The target was a glutathione transferase from Panheteroptera.

Target sequence: MVVKVTYFAMTGLGEPIRLMLAVTKTEFEDIRLNKEQWRKLKPTLKSPHLPMLEMDGRTLFQSLSISRYLARKHGLSGSNEEEDLDIDMTADTLEDMRRNVIVHYYQPDSEERNKGLKKSIEETIPFYLKLFEKQLEENNGYLAAGKLTWADIWFLSHSDYLSSLMGQDLLVNFPKLKKHQEALRGLPGIKEYLAKRPPHPQDHRVFFN

Starting antibody Fv, heavy chain (HC) and light chain (LC), each numbered sequentially: VH: EVQLQESGPSLVKPSQTLSLTCSVTGDSITNGFWSWIRKFPGNKLEYMGYIRYDGRTYYHPSLKSRISITRDTSKNQYYLQLNSVTTEDTATYYCASLFQGVWGAGTTVTVSS VL: DIVLTQSPATLSVTPGDSVSLSCRASQSIIYILHWYQQKSHESPRLLIKYAESLESGIPSRFSGSGSGTDFTLSINSVETEDFGMYFCQQDIKKPFTFGGGTKLEIK

All structures and binding outcomes below were computed, and none was measured in an assay.

## Variant 1: LC I92L + K93R

In CDR-L3, LC Ile92 packed against target Gly75, while LC Lys93 made no lasting contact. This variant was predicted to bind more strongly than the starting design and became the reference. Leu92 kept the Gly75 contact, Arg93 grazed target Lys73, His74 and Gly75, and HC Arg56 gained a salt bridge to target Asp86. Arginine's longer reach may have helped.

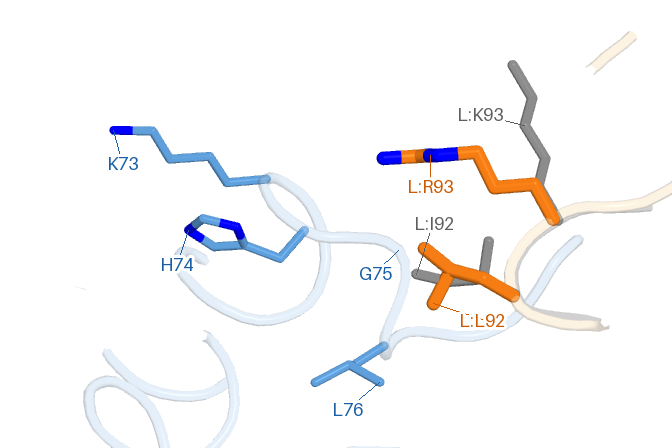
LC I92L + K93R beside target Lys73, His74, Gly75 and Leu76, with old side chains gray, new ones orange and target residues blue. Here and below, any dashes link polar atoms that lie close in one sampled model; a bond that most other predictions lack is treated as absent in the text.

## Variant 2: HC F99G + LC Y31H

HC Phe99 (CDR-H3) lay against target Asn140. LC Tyr31 (CDR-L1) hydrogen-bonded to the target Val23 backbone and contacted Val23, Lys25 and Pro188. With these mutations, the modelled binder held the target less firmly, so the reference stood. Gly99 hardly reached Asn140, and His31 kept only the Val23 and Pro188 packing. Contact lost without replacement probably accounted for the decline.

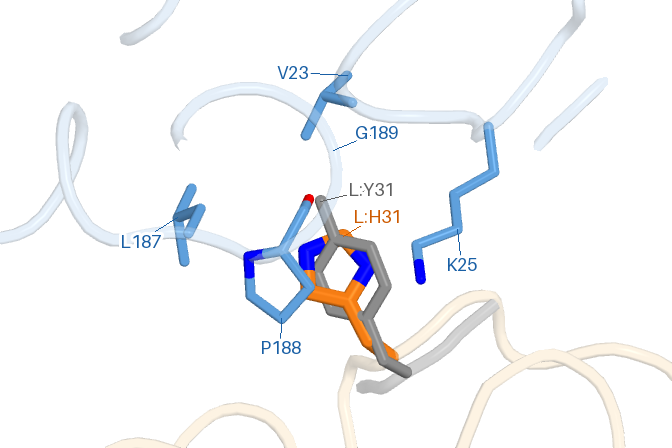
LC Y31H near target Val23, Lys25 and Pro188.

## Variant 3: LC Y31S + I32G

LC Tyr31 bridged target Val23, Lys25 and Pro188, and neighbouring LC Ile32 brushed target Leu148. Relative to the reference, the pair greatly weakened the predicted association and was dropped. Ser31 only skimmed Pro188, Gly32 made no stable contact, and hydrogen bonds to target Asn140 and Tyr142 disappeared elsewhere. CDR-L1 probably retained too little nonpolar surface.

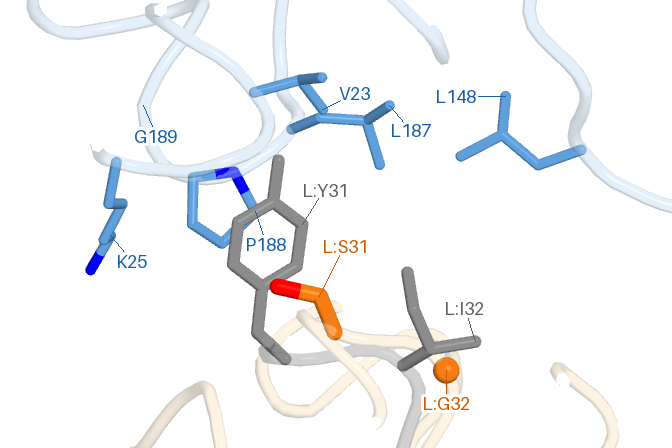
LC Y31S + I32G near target Val23, Lys25, Leu148 and Pro188.

## Variant 4: HC N31R + G32K + F99T

In CDR-H1, HC Asn31 touched target Glu137, and HC Gly32 formed a backbone-to-backbone hydrogen bond with target Glu138. HC Phe99 rested on target Asn140. In simulations, the variant was predicted to bind more favorably than the reference and replaced it. Arg31 formed a salt bridge with Glu137, Lys32 bonded backbone to backbone with both glutamates and packed against Asn140, and Thr99 hydrogen-bonded to Asn140. Basic and polar groups plausibly suited this acidic, polar patch, although no mutation was tested alone.

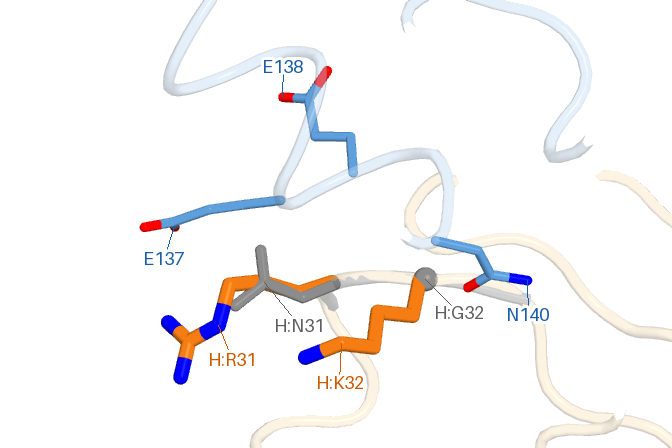
HC N31R + G32K beside target Glu137, Glu138 and Asn140.

## Variant 5: LC Y31V + K94L

LC Tyr31 now hydrogen-bonded to the backbone of target Val23 and Gly189 and also contacted Lys25, Leu187 and Pro188. LC Lys94 (CDR-L3) touched target Ser79 and formed a salt bridge with Glu83. The models indicated that these mutations would probably improve binding, and both were carried forward. Val31 kept only Lys25 and Pro188, while Leu94 lost the salt bridge but added a backbone hydrogen bond to Ser79. HC Thr99 and Gln100 gained contacts with target Gly146 and Asn140, respectively. The local changes did not explain the gain, which may have reflected better overall seating.

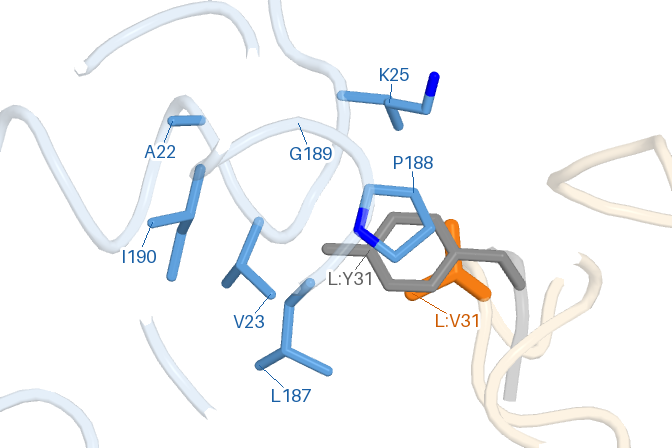
LC Y31V near target Val23, Lys25, Leu187 and Pro188.

## Variant 6: HC Y53F + LC F96W

HC Tyr53 (CDR-H2) packed against target Glu138, and LC Phe96 (CDR-L3) against target Lys147. The predicted result was a large setback, and the reference was kept. Phe53 preserved its contact, but Trp96 scarcely met Lys147, and CDR-H3 lost its Thr99 bond to target Gly146. The bulky indole may have fitted poorly, though a role for the missing Tyr53 hydroxyl could not be excluded.

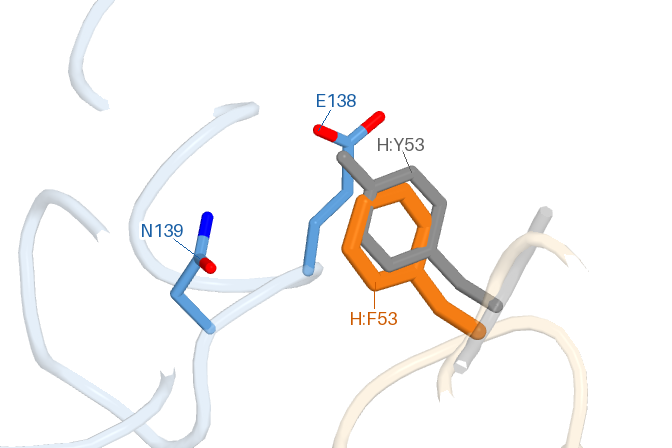
HC Y53F beside target Glu138 and Asn139.

## Variant 7: HC K32G + LC R93K + L94Y

HC Lys32 engaged target Glu137, Glu138 and Asn140. LC Arg93 by now hydrogen-bonded to the backbone of target Gly75, Ser77 and Gly78, and LC Leu94 contacted Ser79. The variant was computed to bind far less strongly than the reference and was discarded. Gly32 kept only the Glu138 bond and Lys93 lost stable contact, while Tyr94 traded the Ser79 hydrogen bond for one to target Glu83. Lysine probably could not reproduce arginine's spread of hydrogen-bond donors.

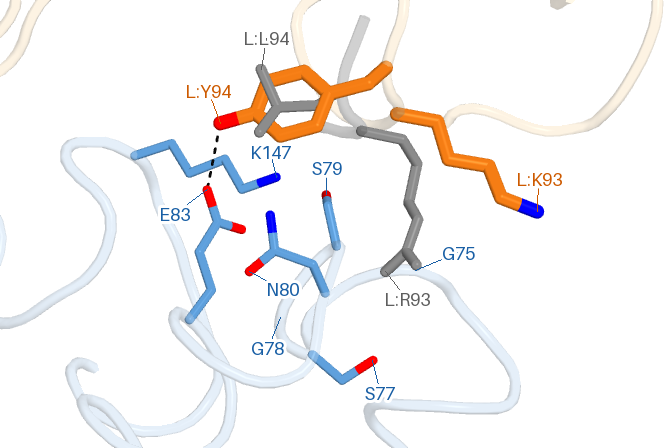
LC R93K + L94Y near target Gly75, Ser77, Gly78, Ser79 and Glu83.

## Variant 8: LC V31P + L92R

LC Val31 touched target Lys25 and Pro188. LC Leu92 packed against target Gly75 and Leu76, and its backbone bonded to Lys147. With these mutations, the binder was predicted to hold the target much less firmly, and neither was kept. No reliable binding geometry emerged. Proline may have distorted CDR-L1, or arginine may have brought charge into a site suited to aliphatic packing.

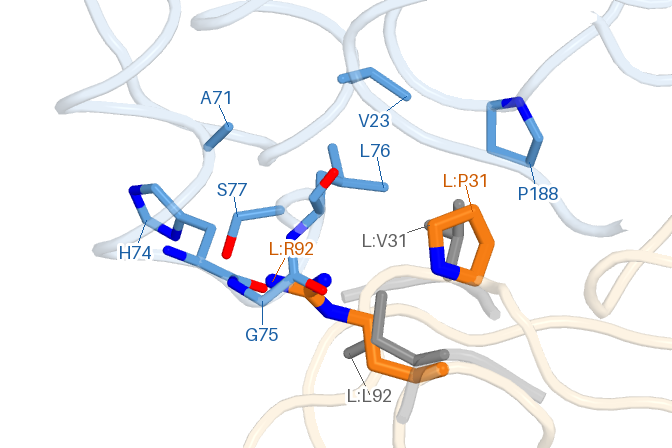
LC V31P + L92R laid onto the reference pose, near target Val23, Gly75, Leu76 and Pro188.

## Variant 9: HC F33Q + R56Y + LC R93S

HC Phe33 (CDR-H1) covered target Asn139, Ala145 and Gly146 and bonded through its backbone to Asn140. HC Arg56 (CDR-H2) paired with target Glu82, and LC Arg93 held the backbone of target Gly75, Ser77 and Gly78. These mutations sharply weakened the modelled association relative to the reference, which remained. The complex could not be placed with confidence, plausibly because aromatic packing, charge pairing and hydrogen-bond donors were removed together.

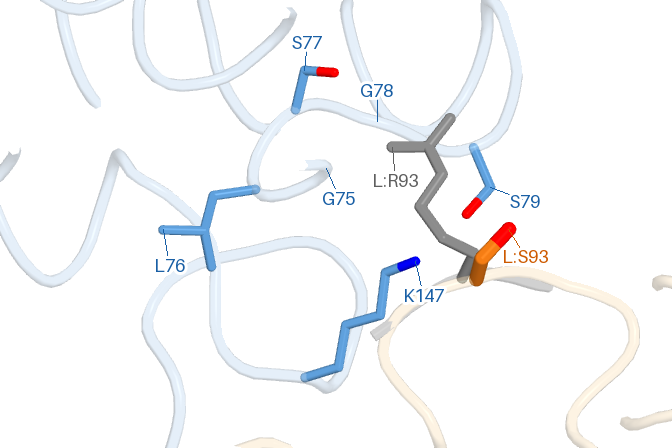
LC R93S laid onto the reference pose, near target Gly75, Ser77 and Gly78.

## Variant 10: HC R52M + Q100Y

HC Arg52 (CDR-H2) formed a salt bridge with target Asp86, and HC Gln100 (CDR-H3) lay against target Asn140. In simulations, the variant was predicted to bind far less favorably than the reference and was set aside. Its position on the target was uncertain. Neutral methionine could not pair with Asp86, a likely cost, and tyrosine may have crowded Asn140.

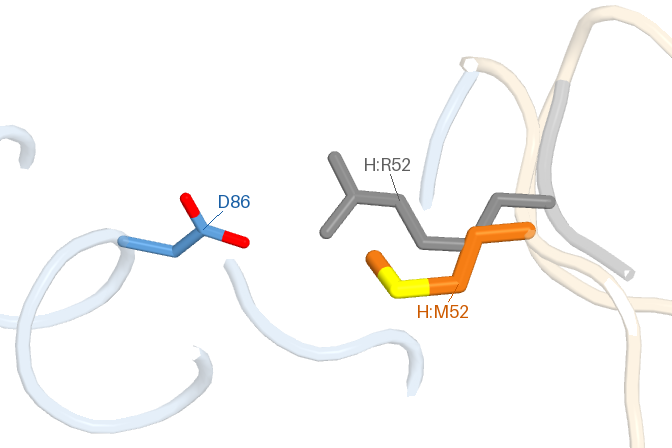
HC R52M laid onto the reference pose, beside target Asp86.

## Variant 11: HC R56Y + LC V31I

HC Arg56 formed a salt bridge with target Glu82, and LC Val31 contacted target Lys25 and Pro188. The models suggested that these mutations would severely compromise binding, so the reference stood. Tyr56 merely packed against Glu82, while Ile31 kept valine's contacts and added target Leu187. The lost charge pair seemed the likelier cause, although it was not isolated.

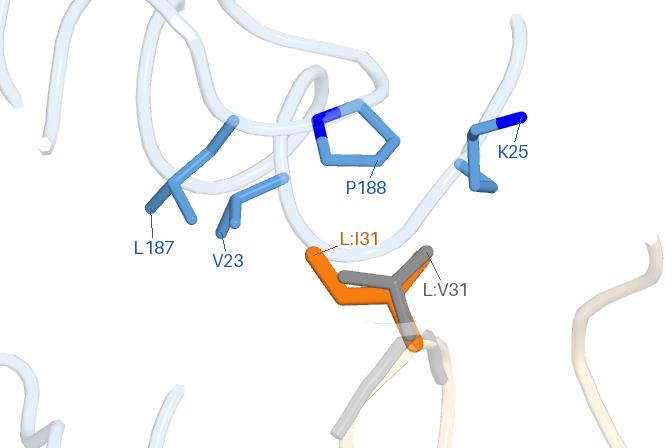
LC V31I near target Lys25, Leu187 and Pro188.

## Variant 12: LC L92I + F96Y

LC Leu92 contacted target Gly75, Leu76 and Lys147, and LC Phe96 also lay against Lys147. The predicted change was roughly neutral, and the reference was retained. Ile92 lost Leu76 but kept its other contacts, and Tyr96 still packed against Lys147. LC Arg93 lost its bonds to target Gly75 and Ser77, while LC Ile32 gained packing on target Leu148. These conservative replacements appeared tolerable together.

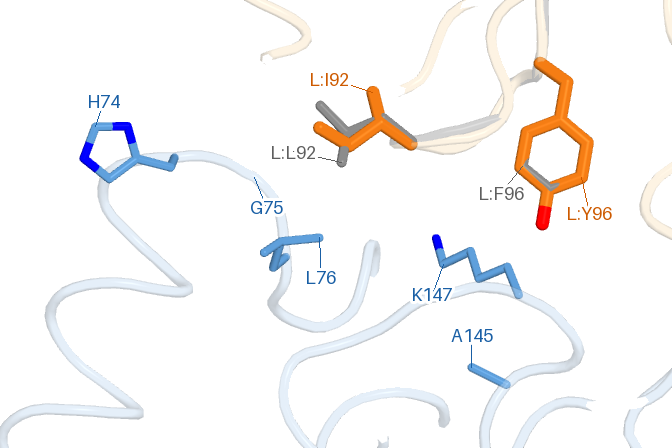
LC L92I + F96Y near target Gly75, Leu76 and Lys147.

## Variant 13: HC T99S + LC Y50P

HC Thr99 hydrogen-bonded to target Asn140 and the Gly146 backbone. LC Tyr50 (CDR-L2) hydrogen-bonded to target Tyr142 and packed against Leu148 and Leu187. The variant was predicted to bind much less strongly than the reference and was not adopted. Modelling gave no dependable complex. Because serine retains a hydroxyl, the likelier cause was proline, which removed tyrosine's ring and hydroxyl and constrained the backbone.

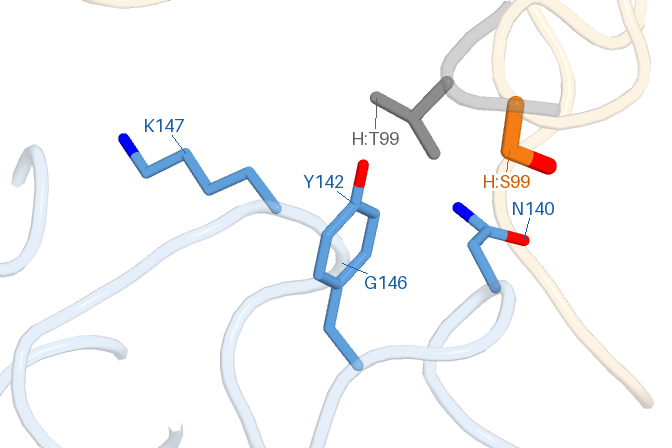
HC T99S near target Asn140, Tyr142 and Gly146.

## Variant 14: LC L92F + F96Y

LC Leu92 packed against target Gly75 and Leu76 and bonded through its backbone to Lys147, which LC Phe96 also touched. With these mutations, the modelled binder held the target less firmly, leaving the reference unchanged. Phe92 contacted target His74 and Gly75 but lost Leu76 and the Lys147 bond, while Tyr96 kept its packing. Variant 12 differed only at LC position 92, so the decline pointed to phenylalanine, whose ring was probably too bulky.

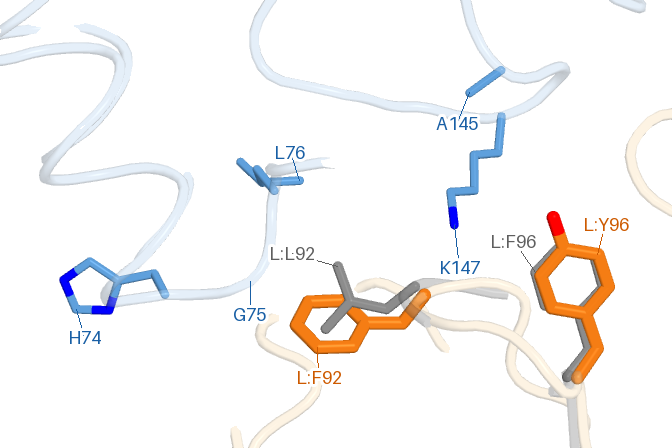
LC L92F + F96Y near target His74, Gly75, Leu76 and Lys147.

## Final design and target preferences

Variant 5 was the best overall, carrying HC N31R + G32K + F99T and LC Y31V + I92L + K93R + K94L. It had a confidently modelled interface and was predicted to bind far better than the starting design.

Final sequence: VH: EVQLQESGPSLVKPSQTLSLTCSVTGDSITRKFWSWIRKFPGNKLEYMGYIRYDGRTYYHPSLKSRISITRDTSKNQYYLQLNSVTTEDTATYYCASLTQGVWGAGTTVTVSS VL: DIVLTQSPATLSVTPGDSVSLSCRASQSIIVILHWYQQKSHESPRLLIKYAESLESGIPSRFSGSGSGTDFTLSINSVETEDFGMYFCQQDLRLPFTFGGGTKLEIK

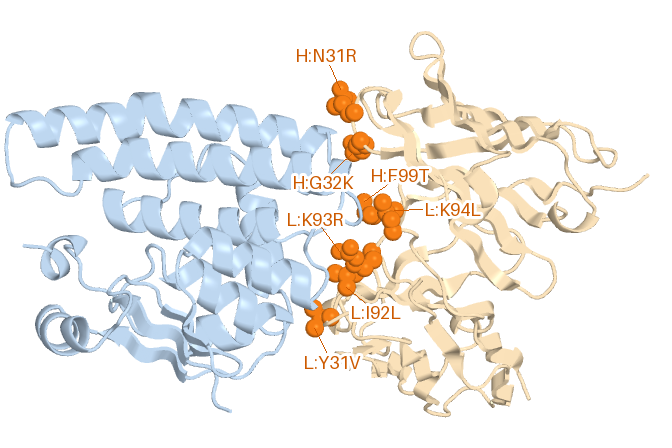
The final complex, with the target pale blue, the binder pale orange and side chains that differ from the start as orange spheres.

Because mutations were made in groups, most preferences were inferred. On the heavy chain, the predictions favored basic residues facing acidic target patches: Arg52 at Asp86, Arg56 at Glu82, and Arg31 and Lys32 near Glu137 and Glu138, although the final model lacked the Arg31 salt bridge. Around target Asn140 and Gly146, they favored aromatic HC Phe33 and small, hydrogen-bonding HC Thr99.

On the light chain, they favored Arg93 against the backbone of target Gly75, Ser77 and Gly78, and Tyr50 at target Tyr142, Leu148 and Leu187. Aliphatic residues suited LC positions 31 (Val, at target Lys25 and Pro188), 92 (Leu or Ile, at target Gly75) and 94 (Leu, at target Ser79). Phe or Tyr at LC position 96 suited target Lys147.

The predictions argued against variants that replaced the interface arginines, introduced glycine at contact positions, put proline in CDR-L1 or CDR-L2, or placed Phe or Arg at LC position 92 or Trp at LC position 96.